# Mutating a nanobody against a bacterial abasic site processing protein

The target was a bacterial abasic site processing protein.

Target sequence: MCGRFALVASSNDIEQEFGVSGVGPIARYNIAPSQEILTIAGDGNVRAAMASIWGLRRSDGGLLINIRSETAAGRPHIRRLLEHGRCIIPASGFYEWVGPKQPYFLRTHSGLMGFAGILVRERDPASGKLVLRSAILTRAADPTLAHLHNRMPVIVPRALYGDWLSPTFEGDDVLRHLCAGEPIPLQWYRVSPRVGNVANDDPSLLEPSPDSTR

Starting nanobody, numbered sequentially rather than by an antibody scheme: DVQLVESGGGLVQAGGSLRLSCAASGFTFSESVMYWGRQAPGKGREWVSGISDDGSLTYYASSVKGRFTISRDNAKNTLYLQMNNLKPEDTALYYCATPKDISIVGPSAADYWGQGTQVTVSS

This is the structural model for those sequences.
């Protein structure tokens, strides 16, 4: 399950990478489910940055934070969101746990990535207002990462941001294309188990842990 | 029962301005995402701009960004498009649109369209 990530970037880096404007700098080291997250939506060339709550509401009161790309098109409600609700979720990288206190941080060389996401407007029962909610699409981990975790987020290559957001492509076709492409190279390193507590949110969470594994 | 009626089109010189209006009825306008689209002669439909239900988020095609401004007045159930610095390539039938399903965010899901209002920009 891809359940934790970070976004640490200047306004300029976000705007240049994702083709949006009006985004302030972000320094979030420990982003967790149910929190507001930066979200990019549009129709390929018409992009806007917005906030969404990470997690679609489930009827049992839980959250759907990840959607398996392998089965998404076979679920009617999700298939509809694949057609009409595609979004990009910016990140500096994401965390995965090998064991209960063995977190790793995974990132690209360039320092920013975009997760393939699904976006919907849901009525909030407390306020009665329509709010934006999102989920991250996942896939089987690349073979080079499988020793860390068996799942990973679907990462959209920068050259394909427009195609992923464009209504001209069928949603399941573009998702299949993303998943069949060459793996995006990821670096990883062990970080402090402090990241396990969502209340911690400081730059030290991204520092490599001292090399003291035993 | 859903009606979208556009107005404000016309003939204008290049560099001029027009303001389009879209009067909406038959649905809860204040909870709906709204779009402007256009169709030039011999071309397919193209999305021009979109706006969220409360107006807090706006979208623009790169070809009109900085020249066009979308807005809405939920008290009057009316959508607007202010078009400045018009160019001959802006000549098209302009229509407003909205999805049937209010849970949809993207413009590709629009289900209802108006008849459109003609904008013609002379060179």

The structures and binding effects described here were all computed, not measured.

## 1. D53Y

The D53Y variant, altered in the binder's CDR2, was predicted to bind worse than the starting design and was dropped. Neither it nor its parent could be placed reliably on the target, so no contact explained the cost of exchanging a small acid for an aromatic ring.

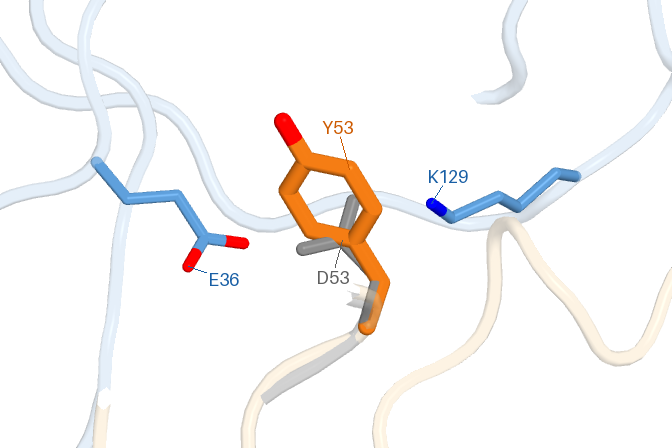
D53Y, with the parent laid onto the variant's pose, showing the old side chain in gray, the new one in orange and target E36 and K129 in blue. Here and below, any dashes link polar atoms that lie close in one sampled model; the text counts only contacts that most of the models share.

## 2. D53W

The D53W mutation also reduced predicted affinity. Tryptophan offered a larger hydrophobic surface than tyrosine, but the binding mode remained uncertain, and either the added bulk or the lost charge could have been responsible.

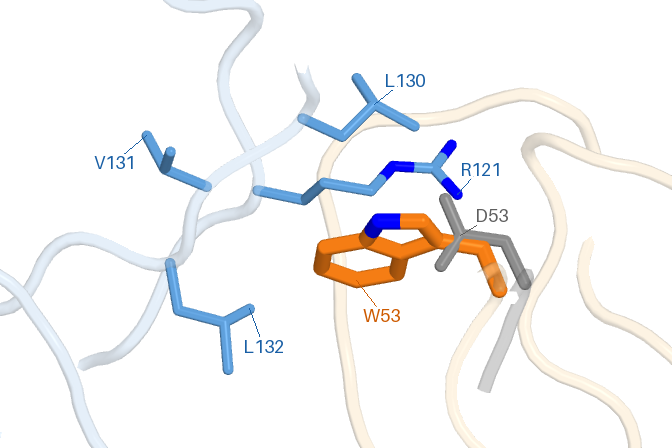
D53W, with target R121, L130, V131 and L132.

## 3. D53Q

After D53Q, the binder was again predicted to bind more loosely, and its placement stayed unresolved. Because glutamine is polar and flexible, aromatic bulk alone could not account for the results at this position. All three replacements were larger than aspartate and uncharged, suggesting that its size or charge mattered.

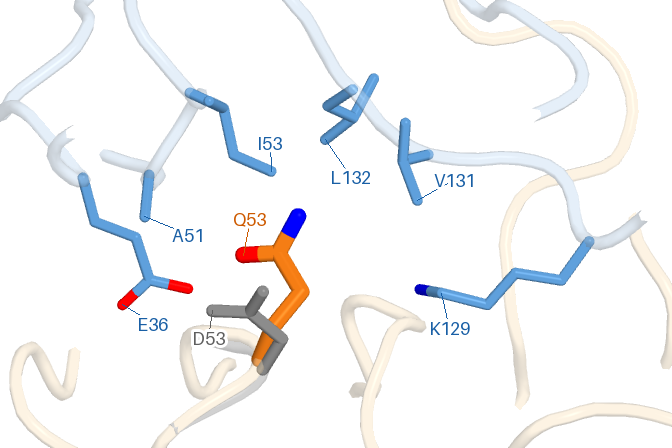
D53Q, with the parent laid onto the variant's pose and target E36, A51, I53, K129, V131 and L132 drawn.

## 4. S103R

S103R, in the binder's CDR3, lowered the expected affinity. It put a long, positively charged side chain in place of a small hydroxyl-bearing one, but without a trustworthy model of either complex the cause could not be located.

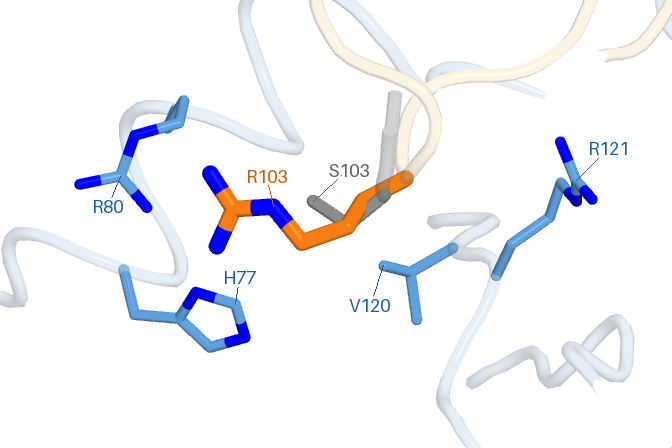
S103R, with target H77, R80, V120 and R121.

## 5. I102V

With I102V in place, the binder was modelled as binding worse. The mutation trimmed one carbon from a branched CDR3 side chain, and the docking was still too uncertain to show why that mattered. The starting design remained the parent.

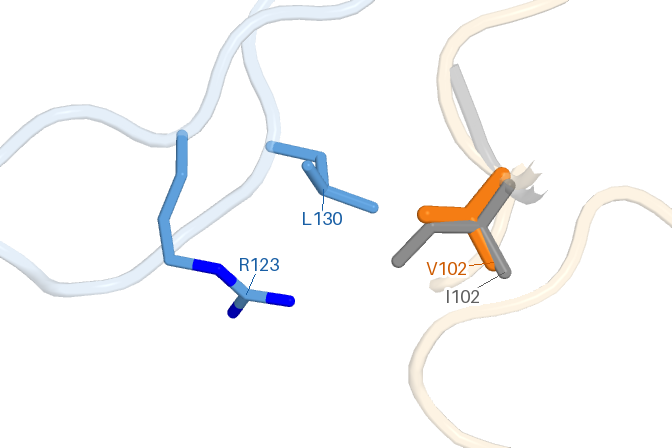
I102V, with target R123 and L130.

## 6. S52D

The S52D variant was predicted to bind far better and became the parent. The binder now adopted a well-defined position, with D52 of CDR2 resting against L130 in a target strand.

Contact between an acid and a leucine hardly explained so large a gain. One possibility was that extra negative charge, beside binder D53 and D54, complemented the target's basic R121, R123 and K129. No salt bridge from D52 itself was seen, however.

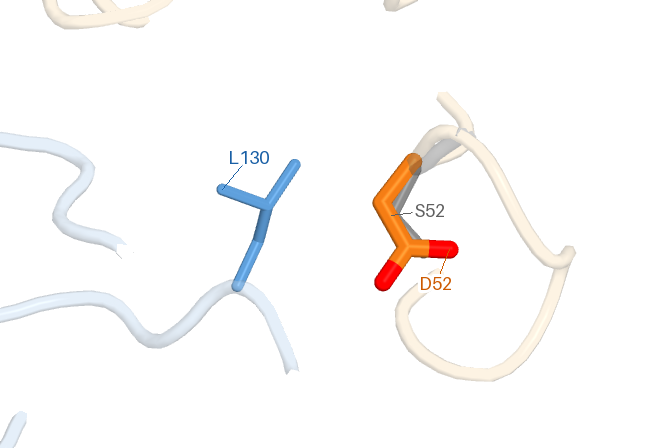
S52D, with the parent laid onto the variant's pose and target L130 drawn.

## 7. S108T

The S108T mutation in CDR3 was roughly neutral for predicted affinity and was not retained. Serine and threonine both lay against P167 in a target loop, so the extra methyl group apparently added little. Elsewhere, binder W47 gained a backbone hydrogen bond to target D43 and contact with target A48, while binder A61 met target V46. These additions brought no net benefit.

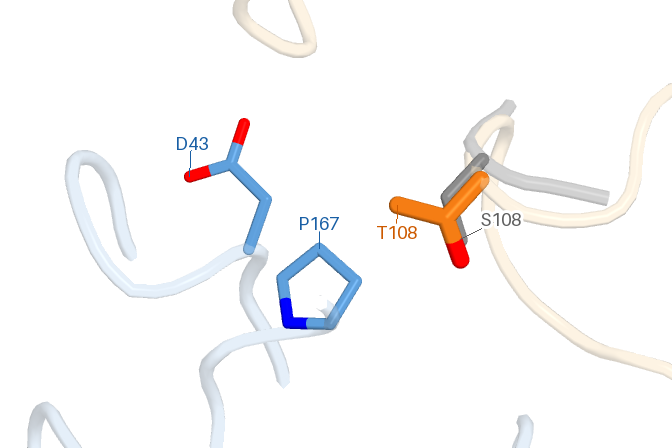
S108T, with target D43 and P167.

## 8. V105Y

After V105Y, the binder was predicted to bind far more loosely. In the parent, this CDR3 valine sat against L119, V120 and R121 along a target strand. Tyrosine kept L119 but exchanged the others for target A41, M50 and L132. Binder W47 also lost target M50, while binder A109 reached target H84.

The ring was probably too large for the space that valine occupied, disturbing the fit of CDR3 along the strand.

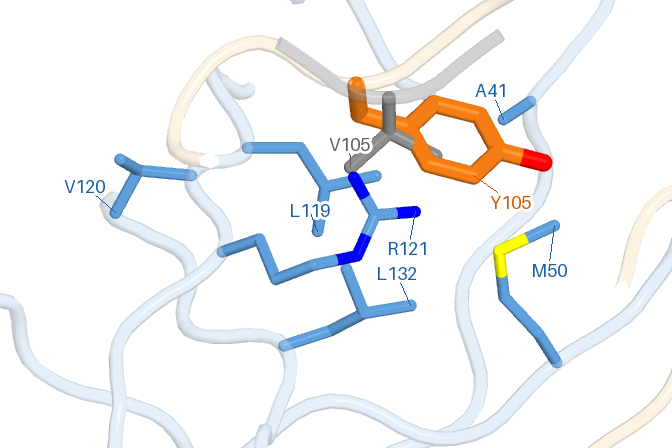
V105Y, with target A41, M50, L119, V120, R121 and L132.

## 9. V33K

V33K, in the binder's CDR1, sharply lowered the expected affinity. Valine had leaned on target R121, whereas the lysine variant no longer had a dependable binding mode. Placing a long, positive side chain beside an arginine plausibly caused repulsion or crowding, besides removing a compact nonpolar contact.

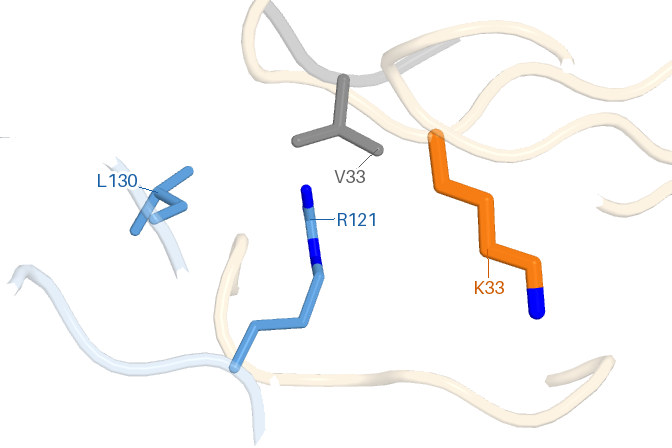
V33K, with target R121 and L130.

## 10. S103R on the S52D parent

With S103R added to the S52D parent, the binder was modelled as binding worse. Serine had formed a backbone-to-backbone hydrogen bond with target R121. Arginine preserved it and added contact with target V120, so the contacts did not explain the loss. Its positive charge may have been unwelcome near the target's own arginines.

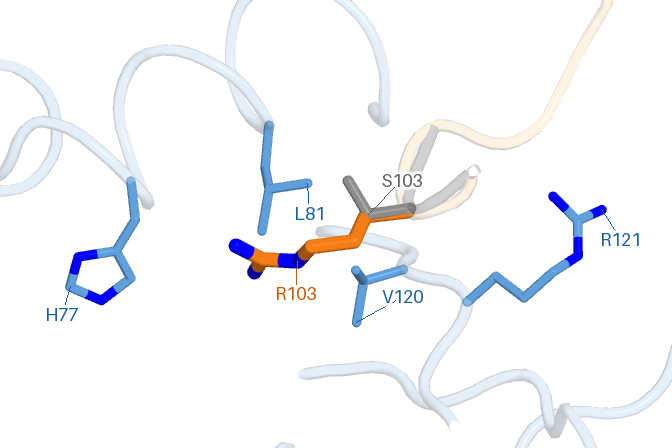
S103R, with target H77, L81, V120 and R121.

## 11. G106M

The G106M variant was predicted to bind better and was kept, giving a parent with both S52D and G106M. Glycine at this CDR3 position had made no persistent contact, whereas methionine reached A41, G42 and A48 in the target's strands. Binder V105 also gained target M50, although binder W47 lost that residue and binder S62 lost its packing against target S21.

The likely source of the gain was a flexible, nonpolar side chain covering a surface of small residues that glycine had left unused.

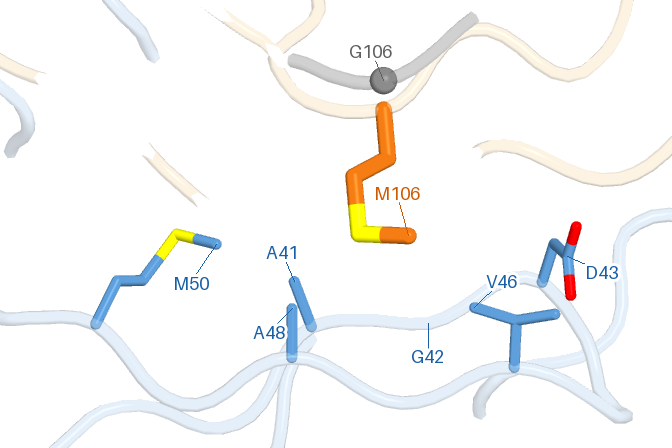
G106M, with target A41, G42, D43, V46, A48 and M50.

## 12. S103M

The S103M mutation had little effect on predicted affinity, and the parent stayed unchanged. Methionine kept the main-chain hydrogen bond with target R121 and added packing against target H77 and V120. In the framework, binder R45 gained a backbone hydrogen bond to target N45, and binder W47 met target V46.

Against this, binder V105 lost target M50 and binder S108 lost target P167, so gains and losses may have cancelled. Tolerance of a long, neutral side chain supported the inference that arginine's charge had been the difficulty here.

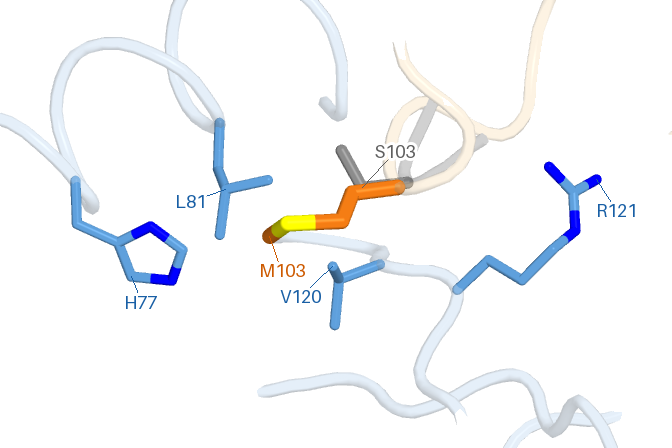
S103M, with target H77, L81, V120 and R121.

## 13. I102M

After I102M, the binder was predicted to bind much as before, and the mutation was set aside. The backbone hydrogen bond to target R121 persisted, and methionine additionally touched target L130. Binder V105 and S108 again lost target M50 and P167, respectively, which perhaps offset the new packing.

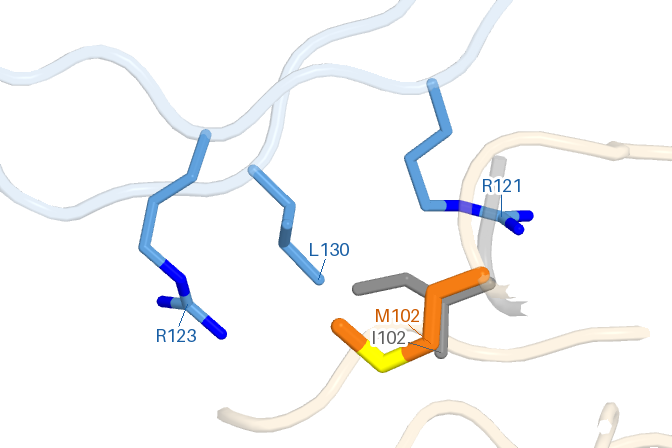
I102M, with target R121, R123 and L130.

## 14. V33D

V33D in the binder greatly reduced the expected affinity. An acid might have seemed a natural partner for target R121, against which valine had packed, yet the variant could not be docked with confidence. Since lysine had also fared badly, the common problem was probably the replacement of a nonpolar group by a charge of either sign.

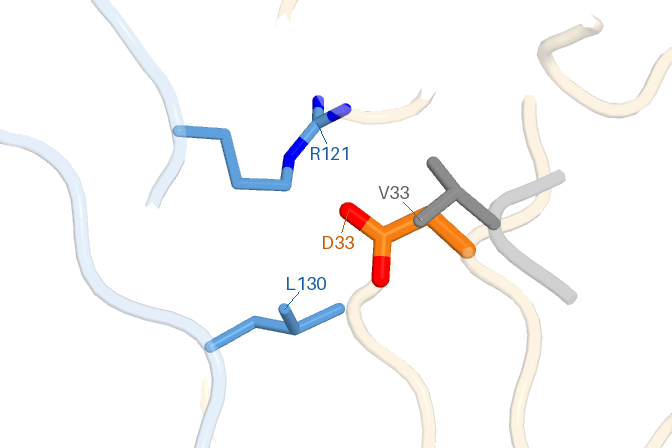
V33D, with target R121 and L130.

## 15. M106Y

With M106Y in place, the binder was modelled as binding worse, so methionine stayed. Tyrosine retained target A41 and G42, lost A48, and extended to D43, H84, G85, R86 and L119, hydrogen bonding to the R86 backbone.

The changes spread beyond that site. Binder Y59 left target L132 and hydrogen bonded to target R121, while binder L57 took up contact with L132. Binder S108 gained a backbone hydrogen bond to target D43, and binder V105 lost target M50. Accommodating the rigid ring apparently shifted the interface into a less favorable arrangement, despite its wider reach.

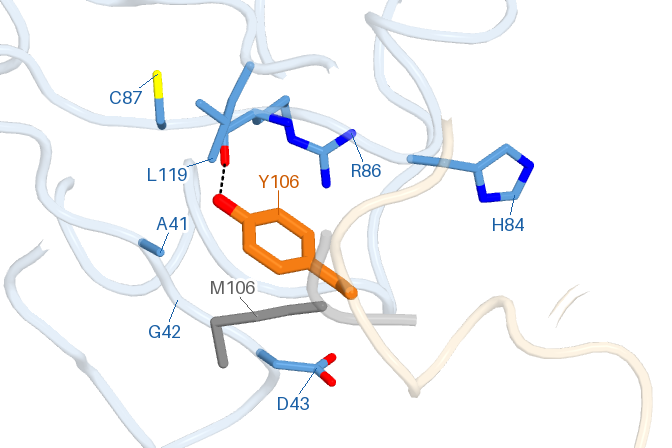
M106Y, with target A41, G42, D43, H84, R86, C87 and L119.

## 16. V33E

The V33E variant was predicted to bind far worse and was discarded. Glutamate maintained the packing against target R121 and even formed a salt bridge with it. Meanwhile, binder S62 lost a hydrogen bond to the backbone of target S21, and binder S108 lost target P167.

A salt bridge need not repay the cost of stripping water from a charged group. That penalty offered a plausible common explanation for lysine, aspartate and glutamate at this position.

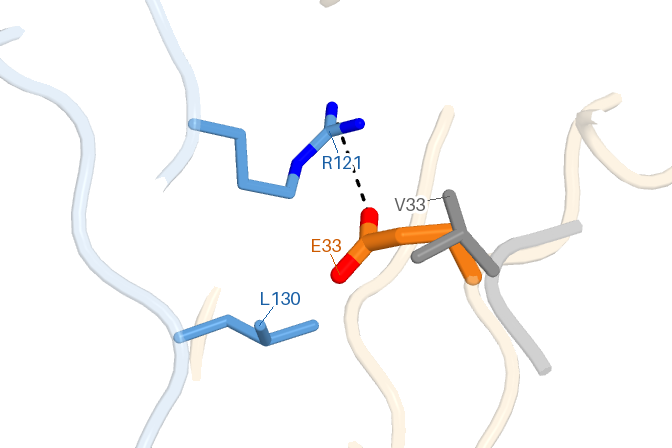
V33E, with target R121 and L130.

## The resulting design

The best design carried S52D and G106M. It had a confidently modelled interface and was predicted to bind far better than the starting nanobody.

Final sequence: DVQLVESGGGLVQAGGSLRLSCAASGFTFSESVMYWGRQAPGKGREWVSGIDDDGSLTYYASSVKGRFTISRDNAKNTLYLQMNNLKPEDTALYYCATPKDISIVMPSAADYWGQGTQVTVSS

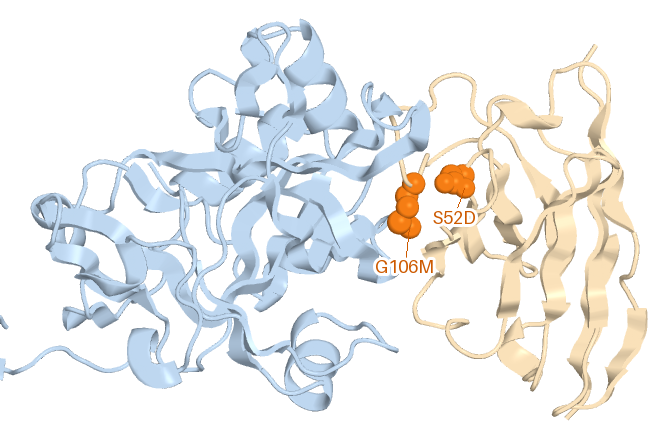
The whole final complex, with the target pale blue, the binder pale orange and the side chains introduced by S52D and G106M as orange spheres.

## What the target wants from a binder

The predictions favored an acidic CDR2. Aspartate at binder position 52 gave the largest gain, and in the final complex binder D53 and D54 formed salt bridges with target R123 and K129, respectively. Binder D101, in CDR3, similarly paired with R80 on a target helix.

Target R121 was a central anchor, hydrogen bonded by the backbone of binder residues 102 to 104 and flanked by binder V33. Position 33 did best with its small, nonpolar valine. Isoleucine at 102 and serine at 103 sufficed, with methionine tolerated at either.

Nonpolar packing was favored when the shape matched: compact valine at 105 against target M50, L119, V120 and L132, and flexible methionine at 106 over target A41, G42 and A48. Binder W47, Y59 and S62 extended the interface but were never varied.

The predictions argued against a charge at 33, tyrosine at 105 or 106, and arginine at 103. With less structural support, they also disfavored replacing D53 or shortening I102. Additional contacts alone were a poor guide to predicted affinity.